# Varying a minibinder against a bacterial PadR family regulator

The target, a PadR family transcriptional regulator: MEPLTRITVPTVDVLNALIAHEGPTWGLAVIRDTGRLPGTVYPLLERLERLGWLVSSWEESPERPGPRRRLYDFTAEGKQASIALIAARAQNGKSSLPLGKPRPTSSRGAVATS

The starting design, an 81-residue minibinder: ENYYRPYSKETVELVDEKAKELGAKYAPKTIKEIKEMFRELKEQMEKLIPKNALEILKYALIDYEWLSEEQAREFLKEFLQ

Structure prediction before any mutation:
Amino acid sequence: MEPLTRITVPTVDVLNALIAHEGPTWGLAVIRDTGRLPGTVYPLLERLERLGWLVSSWEESPERPGPRRRLYDFTAEGKQASIALIAARAQNGKSSLPLGKPRPTSSRGAVATS
Amino acid sequence: ENYYRPYSKETVELVDEKAKELGAKYAPKTIKEIKEMFRELKEQMEKLIPKNALEILKYALIDYEWLSEEQAREFLKEFLQ
Repeated sequence: MEPLTRITVPTVDVLNALIAHEGPTWGLAVIRDTGRLPGTVYPLLERLERLGWLVSSWEESPERPGPRRRLYDFTAEGKQASIALIAARAQNGKSSLPLGKPRPTSSRGAVATS
Repeated sequence: ENYYRPYSKETVELVDEKAKELGAKYAPKTIKEIKEMFRELKEQMEKLIPKNALEILKYALIDYEWLSEEQAREFLKEFLQ
């Protein structure tokens, strides 16, 4: 299993959704549960599989008629790493809030009025 | 108002359920039949979901074993243009 080199908020959201599902998951379920764009979710799932965090397979015997669904599931190493990553960010999440949002103050108004 | 939650959960669920429903009814076995089913899916969904959520429909195609991985990639390229 290879490490993730860039840990973005969408990546954490996808990992959280996969953990919460507690079993094989499909792409639209991850989109539903994260609200992230398909153009973000599907490449993340494919990258996670390539790096050894996930494996994918086709649904073996669906109870419904119609085609088999592609399912993603954690490798043992991927699950362990995902849980650790999420736990670490939960400890730091409040202190890691975006710093780019403006904070209105009277001192700023006095300087930026023009 | 950006990428954090561009679609409601209900919108995504509706798309997934509709794709499943049409997949079961059509039971498509050829690319032509998949395209016909997808056209109907799009026509139905254009009236039910926000226009910016229509792109989800094309990704529903890769969640199911309709096409080989290579064919799905080529189909999506055509659709994204």

The site on the target combines a largely nonpolar patch (Trp26, Leu28, Leu37, Pro38 and Tyr42) with Arg32 and an arginine-rich loop running from Arg64 to Arg69. The binder meets it with its opening loop, helix 1, helix 3 and the loop after helix 3.

Nothing here is measured: all structures and outcomes are computed predictions. Each mutant is built on the current lead, the best design so far, and compared with it. Substitutions always refer to the binder.

## Arg5Lys and Trp66Tyr

Binder Arg5 rests against target Gly35, and binder Trp66 against target Pro67. The predicted effect of Arg5Lys with Trp66Tyr on binding is neutral, so the starting design remains the lead.

Lys5 only grazes the target, and binder Asp16 loses its hydrogen bond to target Trp26. Tyr66 still covers the proline, suggesting that either aromatic ring can serve there.

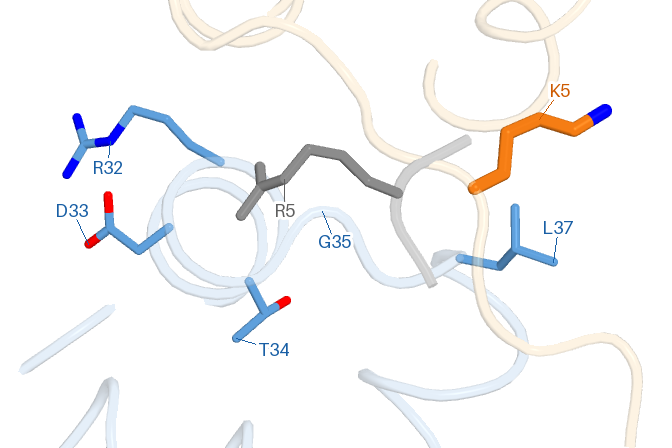
Arg5Lys, with the old side chain in gray, the new one in orange, and target residues including Arg32, Gly35 and Leu37 in blue. Only one of the repeated predictions is pictured each time, with dashes for its possible hydrogen bonds; some don't hold up in repeat predictions, and the text doesn't count them.

## Asp16Trp and Ile62Trp

In helix 1, Asp16 hydrogen-bonds to target Trp26, touches Leu28 and forms a salt bridge with Arg69. In helix 3, Ile62 lies against target Tyr42. Of the current lead and this double mutant, the better predicted binder is the lead.

The mutant cannot be placed reliably on the target. Losing the aspartate's polar partnerships may hurt, as may fitting in two bulky rings.

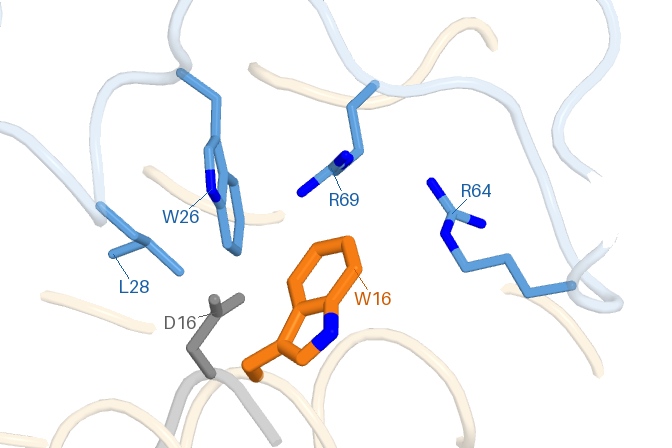
Asp16Trp beside target Trp26, Leu28, Arg64 and Arg69.

## Arg5Glu and Val12Ile

Binder Arg5 contacts target Gly35, while Val12 in helix 1 sits against target Leu28 and Arg32. The mutant carrying Arg5Glu and Val12Ile is expected to bind less avidly than the current lead.

Its binding geometry is uncertain. Charge reversal in the loop or crowding from isoleucine's extra carbon could be responsible.

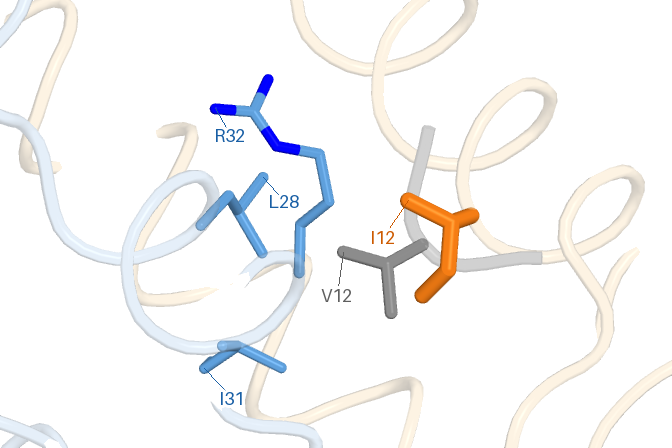
Val12Ile, overlaid on the lead's pose, with target Leu28, Ile31 and Arg32.

## Tyr64Glu and Glu65Leu

Tyr64, ending helix 3, lies against target Pro67 and Arg69 and hydrogen-bonds to the latter. Binder Glu65 touches target Trp58 and holds Arg68 through a salt bridge and a backbone hydrogen bond. Introduced into the current lead, Tyr64Glu and Glu65Leu produce a predicted loss in binding.

No dependable complex emerges. An acid might seem suited to this arginine-rich loop, but it probably cannot replace the ring's broad surface, and leucine cannot form a salt bridge.

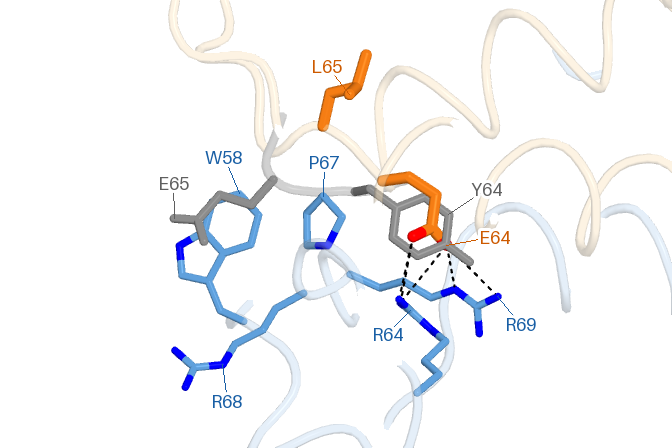
Tyr64Glu and Glu65Leu near target Trp58, Pro67, Arg68 and Arg69.

## Glu55Phe and Tyr64Lys

Glu55 in helix 3 only brushes target Leu37 and Pro38, whereas binder Tyr64 leans on target Pro67 and Arg69. Following Glu55Phe and Tyr64Lys, the complex is predicted to be far less stable.

The new contacts are unresolved. Lysine removes the ring and brings positive charge toward the target's arginines, a plausible penalty, though the phenylalanine may contribute.

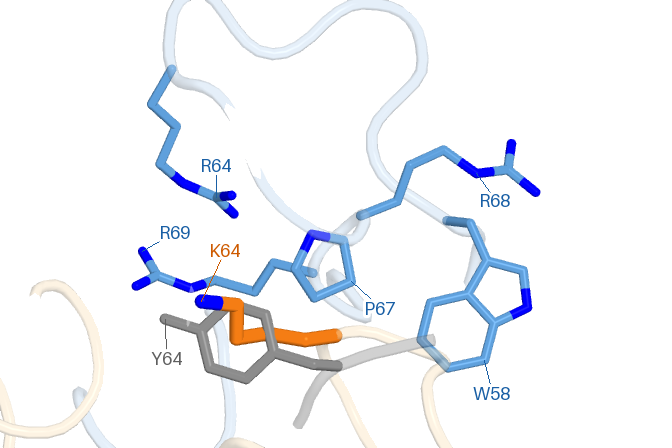
Tyr64Lys, overlaid on the lead's pose, with target Arg64, Pro67, Arg68 and Arg69.

## Tyr3Gln and Ile56Trp

Tyr3 in the opening loop skims target Pro10 and Gly35 through Leu37, and Ile56 in helix 3 lightly touches target Leu28 and Pro38. The computed effect of Tyr3Gln with Ile56Trp on binding is detrimental.

Such light contacts do not explain the loss, and the mutant has no trustworthy placement. Tryptophan may simply be too large for the space.

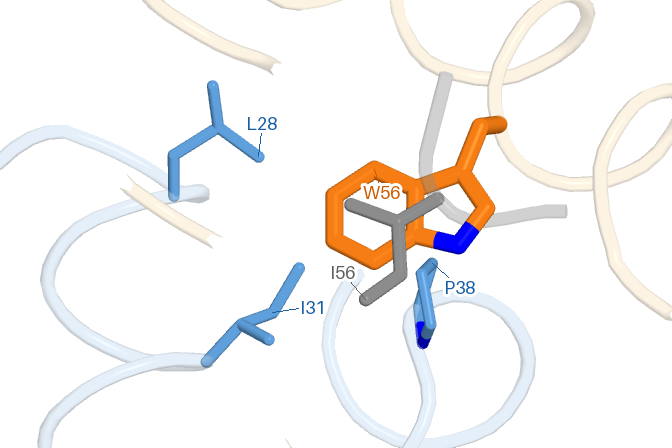
Ile56Trp with target Leu28, Ile31 and Pro38.

## Lys20Ser and Glu65Asp

Lys20 in helix 1 touches target Arg64 and sits near the like charge of Arg69. Binder Glu65 engages target Trp58 and Arg68. Between the current lead and this mutant, neither is predicted to bind better, and the lead stays.

Asp65 preserves the packing, salt bridge and backbone hydrogen bond despite being shorter. Ser20 scarcely reaches target Arg64, so reduced repulsion may be offset by reduced contact.

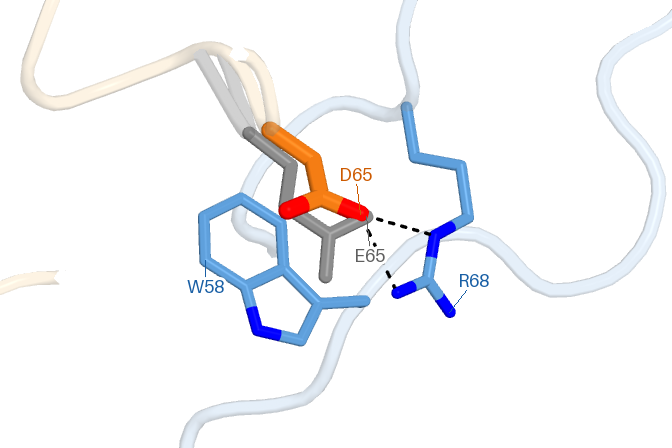
Glu65Asp beside target Trp58 and Arg68.

## Glu65Gly and Glu69Leu

Binder Glu65 pairs with target Arg68, while Glu69 in helix 4 has no consistent target partner. Introduced into the current lead, Glu65Gly and Glu69Leu produce a predicted gain in binding, and both are carried forward.

Binder Leu69 now rests against target Glu46. Gly65 gives up the bonds to target Arg68, binder Lys20 loses its contact with target Arg64, and binder Tyr64 loses its hydrogen bond. Replacing an acid near Glu46 with a nonpolar side chain may outweigh these losses, or glycine may ease the loop's turn.

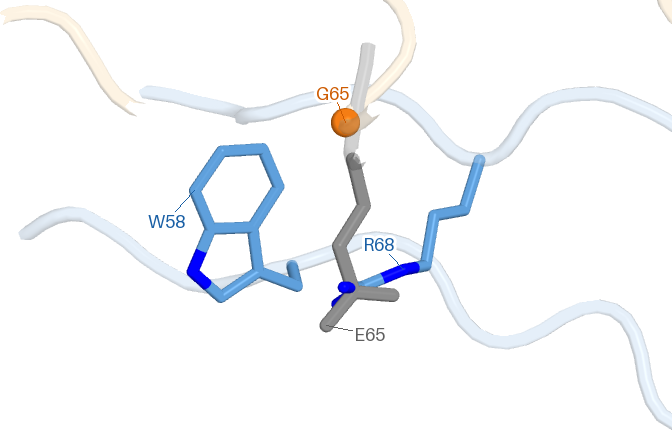
Glu65Gly beside target Trp58 and Arg68.

## Lys9Tyr

Lys9 in helix 1 lies along target Arg32. Following Lys9Tyr, the modelled complex is about equally stable, and the substitution is not kept.

Tyrosine lies against the same arginine, which suggests that either a long chain or a ring can supply this contact.

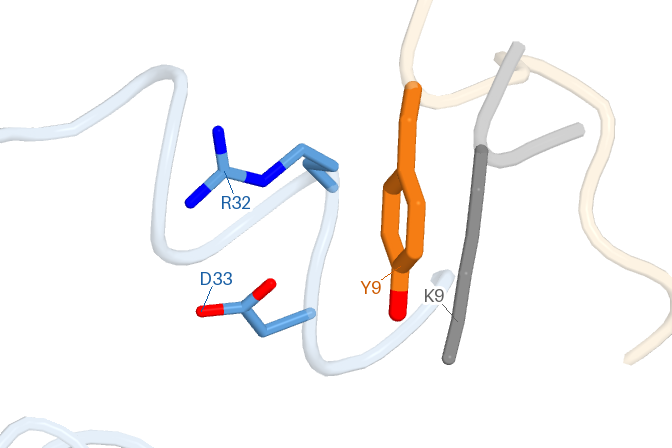
Lys9Tyr with target Arg32 and Asp33.

## Ala60Tyr and Gly65Ala

Ala60 in helix 3 just reaches target Leu28, and binder Gly65 grazes target Trp58. The predicted effect of Ala60Tyr with Gly65Ala is unfavorable.

Tyr60 presses against target Leu28, and binder Trp66 gains contacts with target Ser56 through Trp58. However, binder Pro6 loses target Leu37, and binder Lys9 and Val12 both lose target Arg32. The larger side chain may tilt the binder, gaining contact at one end at the other's expense.

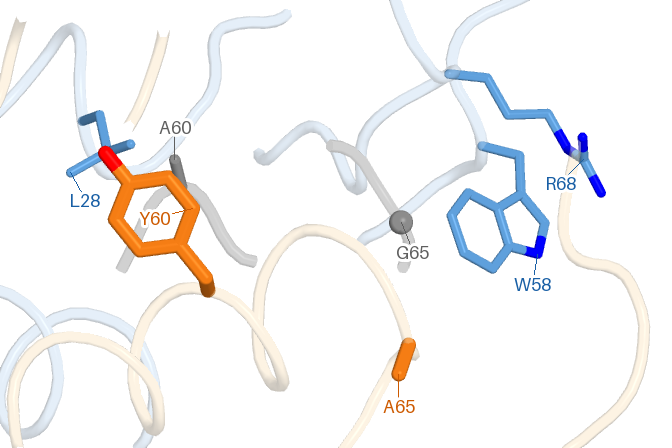
Ala60Tyr and Gly65Ala with target Leu28, Trp58 and Arg68.

## Pro6Leu and Asp63Tyr

Binder Pro6 touches target Leu37. Asp63 in helix 3 nestles against target Leu28 and Tyr42, hydrogen-bonding to Tyr42 and to the backbones of Leu28 and Arg70. Of the current lead and this mutant, the lead is by far the better predicted binder.

No reliable arrangement is found. Tyrosine probably cannot reproduce the compact aspartate's hydrogen bonds, and removing proline may also loosen the opening loop.

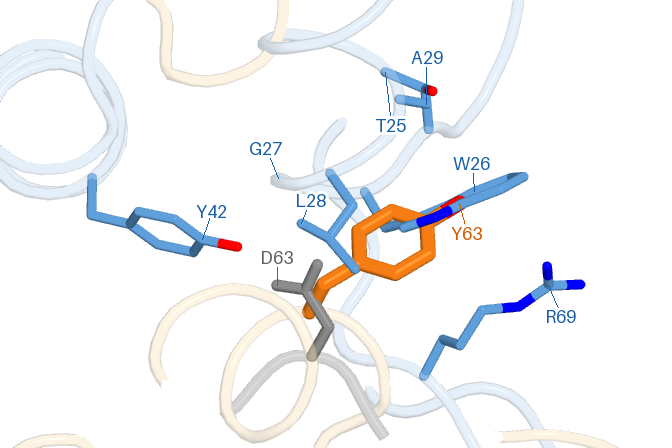
Asp63Tyr, overlaid on the lead's pose, with target Trp26, Gly27, Leu28 and Tyr42.

## Ala27Asn and Trp66Tyr

Ala27 occupies a binder loop without lasting target contact, and binder Trp66 covers target Pro67. The mutant with Ala27Asn and Trp66Tyr is expected to bind more avidly than the current lead, and it takes over.

Asn27 stays off the interface, Tyr66 keeps the proline contact, and binder Tyr59 gains a backbone hydrogen bond to target Tyr42. The local contacts do not explain the gain. Trp66Tyr is neutral alongside Arg5Lys in the starting design, but neither substitution here is tested alone.

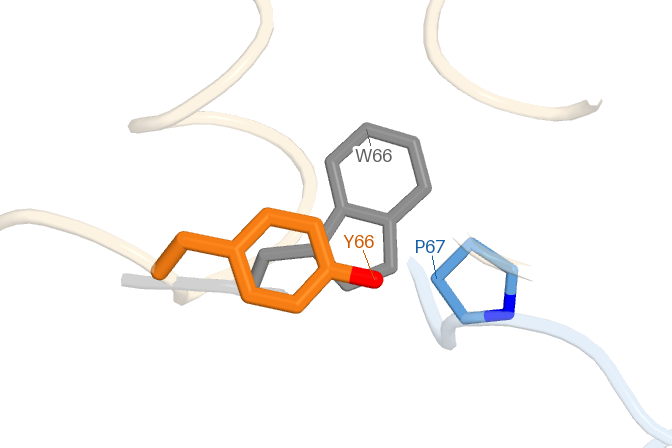
Trp66Tyr against target Pro67.

## Ala24Phe and Ala60Tyr

Ala24 in helix 1 skims target Pro65, Gly66 and Pro67, and binder Ala60 skims target Leu28. Introduced into the current lead, Ala24Phe and Ala60Tyr produce a large predicted loss in binding.

The mutant's position is uncertain. Both mutants containing Ala60Tyr fare poorly, consistent with limited room there, and phenylalanine may add crowding at the target's loop.

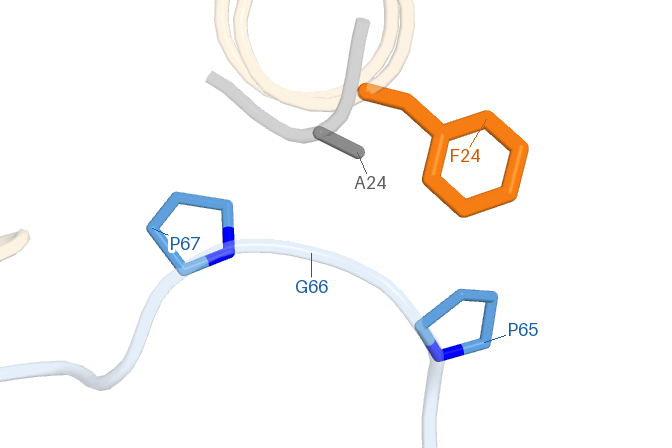
Ala24Phe near target Pro65, Gly66 and Pro67.

## Ala24Lys and Tyr64Phe

Binder Ala24 borders that same loop. In the current lead, binder Tyr64 contacts target Pro67, Arg68 and Arg69 and again hydrogen-bonds to Arg69. Following Ala24Lys and Tyr64Phe, the predicted complex is about as stable, leaving the lead unchanged.

Lys24 makes only glancing contact, and binder Tyr66 slips off target Pro67. Phe64 retains the ring's packing without the hydrogen bond, suggesting that the ring matters more than the hydroxyl.

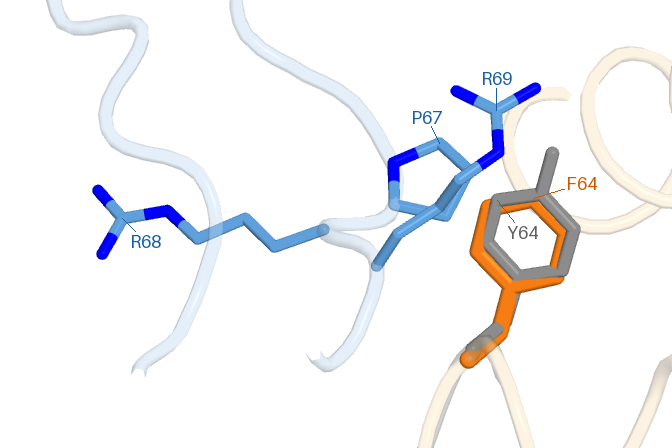
Tyr64Phe with target Pro67, Arg68 and Arg69.

## Asn2His and Lys20Asn

Binder Asn2 brushes target Arg36, while binder Lys20 touches target Pro67 near the positive charges of Arg64 and Arg69. The computed effect of Asn2His with Lys20Asn is neutral, so neither is kept.

His2 hydrogen-bonds to target Asp13 and Arg36, and Asn20 meets target Arg64. Binder Asp16 gains a hydrogen bond to target Trp26, but binder Glu13 loses its salt bridge with target Arg32. These changes may roughly cancel.

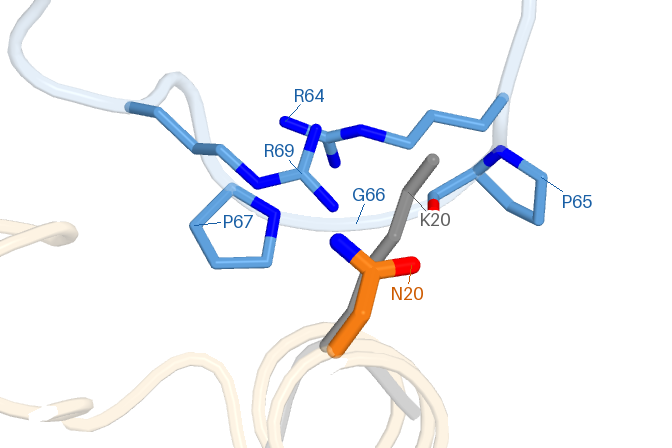
Lys20Asn beside target Arg64, Pro67 and Arg69.

## Ala60Ser and Tyr64Gln

Binder Ala60 sits at the edge of target Leu28, and binder Tyr64 spans target Pro67 through Arg69. Between the current lead and this mutant, the prediction strongly favors the lead.

There is no credible complex to inspect. Glutamine can form hydrogen bonds but lacks an aromatic face, which again points to the ring. A polar serine beside the target's leucine could also be costly.

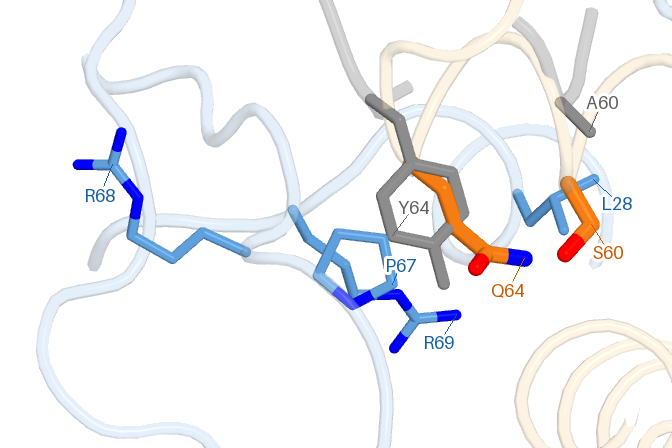
Tyr64Gln and Ala60Ser with target Leu28, Pro67, Arg68 and Arg69.

## Glu1Lys and Tyr64Val

Binder Glu1 lightly touches target Val9, Pro10 and Arg36, while binder Tyr64 lies along the arginine-rich loop. The mutant with Glu1Lys and Tyr64Val is expected to bind far less avidly than the current lead.

Its contacts cannot be assigned. Valine is nonpolar but short and branched, so hydrophobicity alone seems insufficient at position 64, although the terminal charge reversal may share the blame.

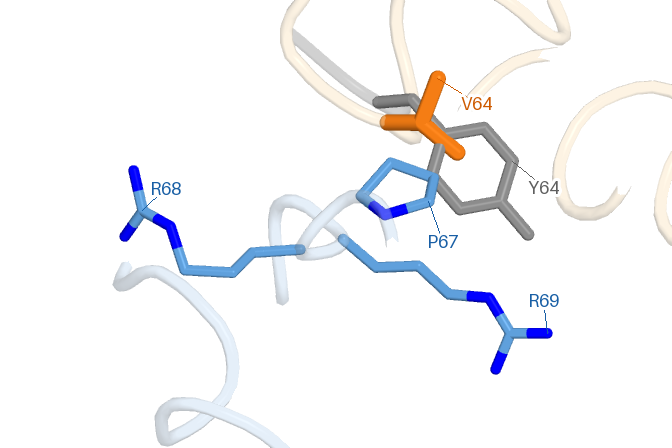
Tyr64Val, overlaid on the lead's pose, with target Pro67, Arg68 and Arg69.

## Val12Ile and Tyr59Ile

Binder Val12 contacts target Leu28 and Arg32. Tyr59 in helix 3 lies against target Pro38 and Tyr42, with a backbone hydrogen bond to the latter. Introduced into the current lead, Val12Ile and Tyr59Ile produce a steep drop in predicted binding.

The mutant has no well-defined placement. Isoleucine probably cannot cover the surface that tyrosine does, but Val12Ile also appears in an earlier losing mutant, so both are suspects.

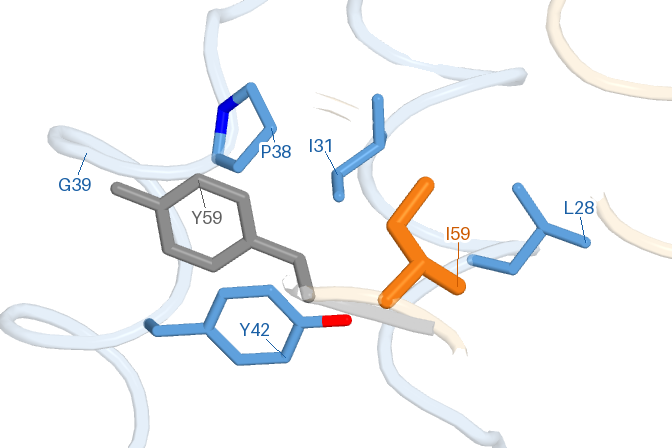
Tyr59Ile with target Leu28, Ile31, Pro38, Gly39 and Tyr42.

## Lys58Pro

Lys58 in helix 3 makes no persistent contact with the target. Following Lys58Pro, the complex is predicted to be far more stable, and this mutant becomes the lead.

The proline also stays off the interface, yet neighboring Tyr59 gains contact with target Gly39, binder Asp16 hydrogen-bonds to target Trp26, and binder Lys20 meets target Arg64. Proline usually disrupts helices, but here it may adjust helix 3 so that the binder seats better. The gain belongs to this substitution, though the mechanism is uncertain.

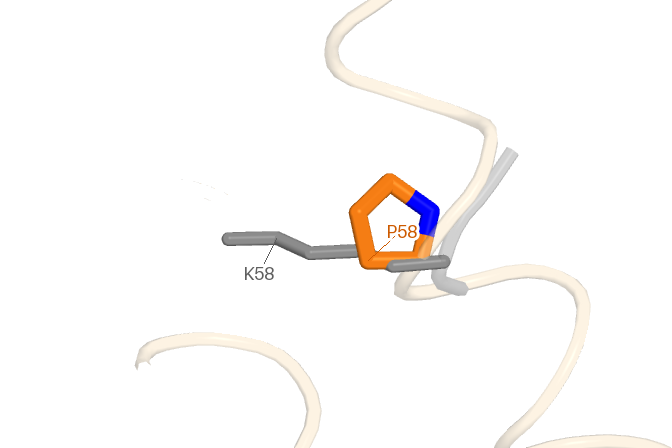
Lys58Pro, with no target residue close enough to be drawn.

## The final design

The best design overall carries Ala27Asn, Lys58Pro, Glu65Gly, Trp66Tyr and Glu69Leu. It is predicted to bind far better than the start, with a confidently modelled interface.

Its sequence: ENYYRPYSKETVELVDEKAKELGAKYNPKTIKEIKEMFRELKEQMEKLIPKNALEILPYALIDYGYLSLEQAREFLKEFLQ

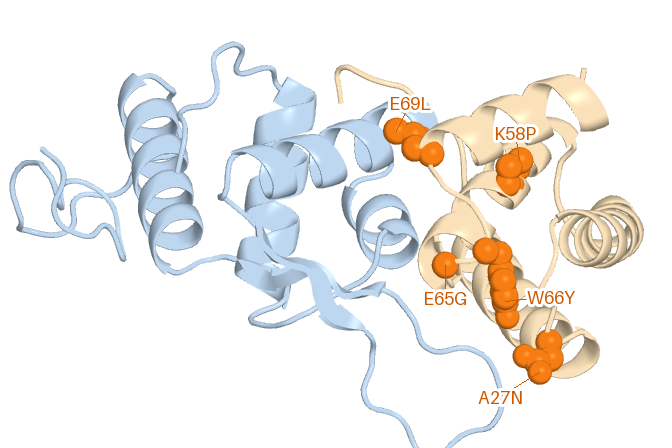
The whole final complex, with the target in pale blue, the binder in pale orange and the side chains that differ from the start as orange spheres.

## What this target wants from a binder

The predictions favor an interface centered on helix 3. Binder Tyr59 lays a ring against target Pro38, Gly39 and Tyr42, while the compact Asp63 hydrogen-bonds to target Tyr42 and the backbones of Gly27, Leu28 and Arg70. Position 64 appears to need an aromatic ring against target Pro67 and Arg69, with either tyrosine or phenylalanine serving.

On helix 1, the favored design places the small, nonpolar Val12 against target Leu28 and Ile31, and acids at positions 13 and 16 opposite target Arg32 and Arg69. It also has an aromatic residue at 66, glycine at 65 together with a leucine at 69 that reaches target Tyr42, Pro43 and Glu46, and proline at 58, which seems to act indirectly. Binder positions 9 and 20 look more tolerant.

The predictions disfavor mutants that remove the rings at binder positions 59 or 64, replace Asp16 or Asp63 with bulky aromatics, or enlarge positions 12, 56 or 60. These warnings come from paired substitutions, so the best supported is the one that recurs most: keep a ring at position 64.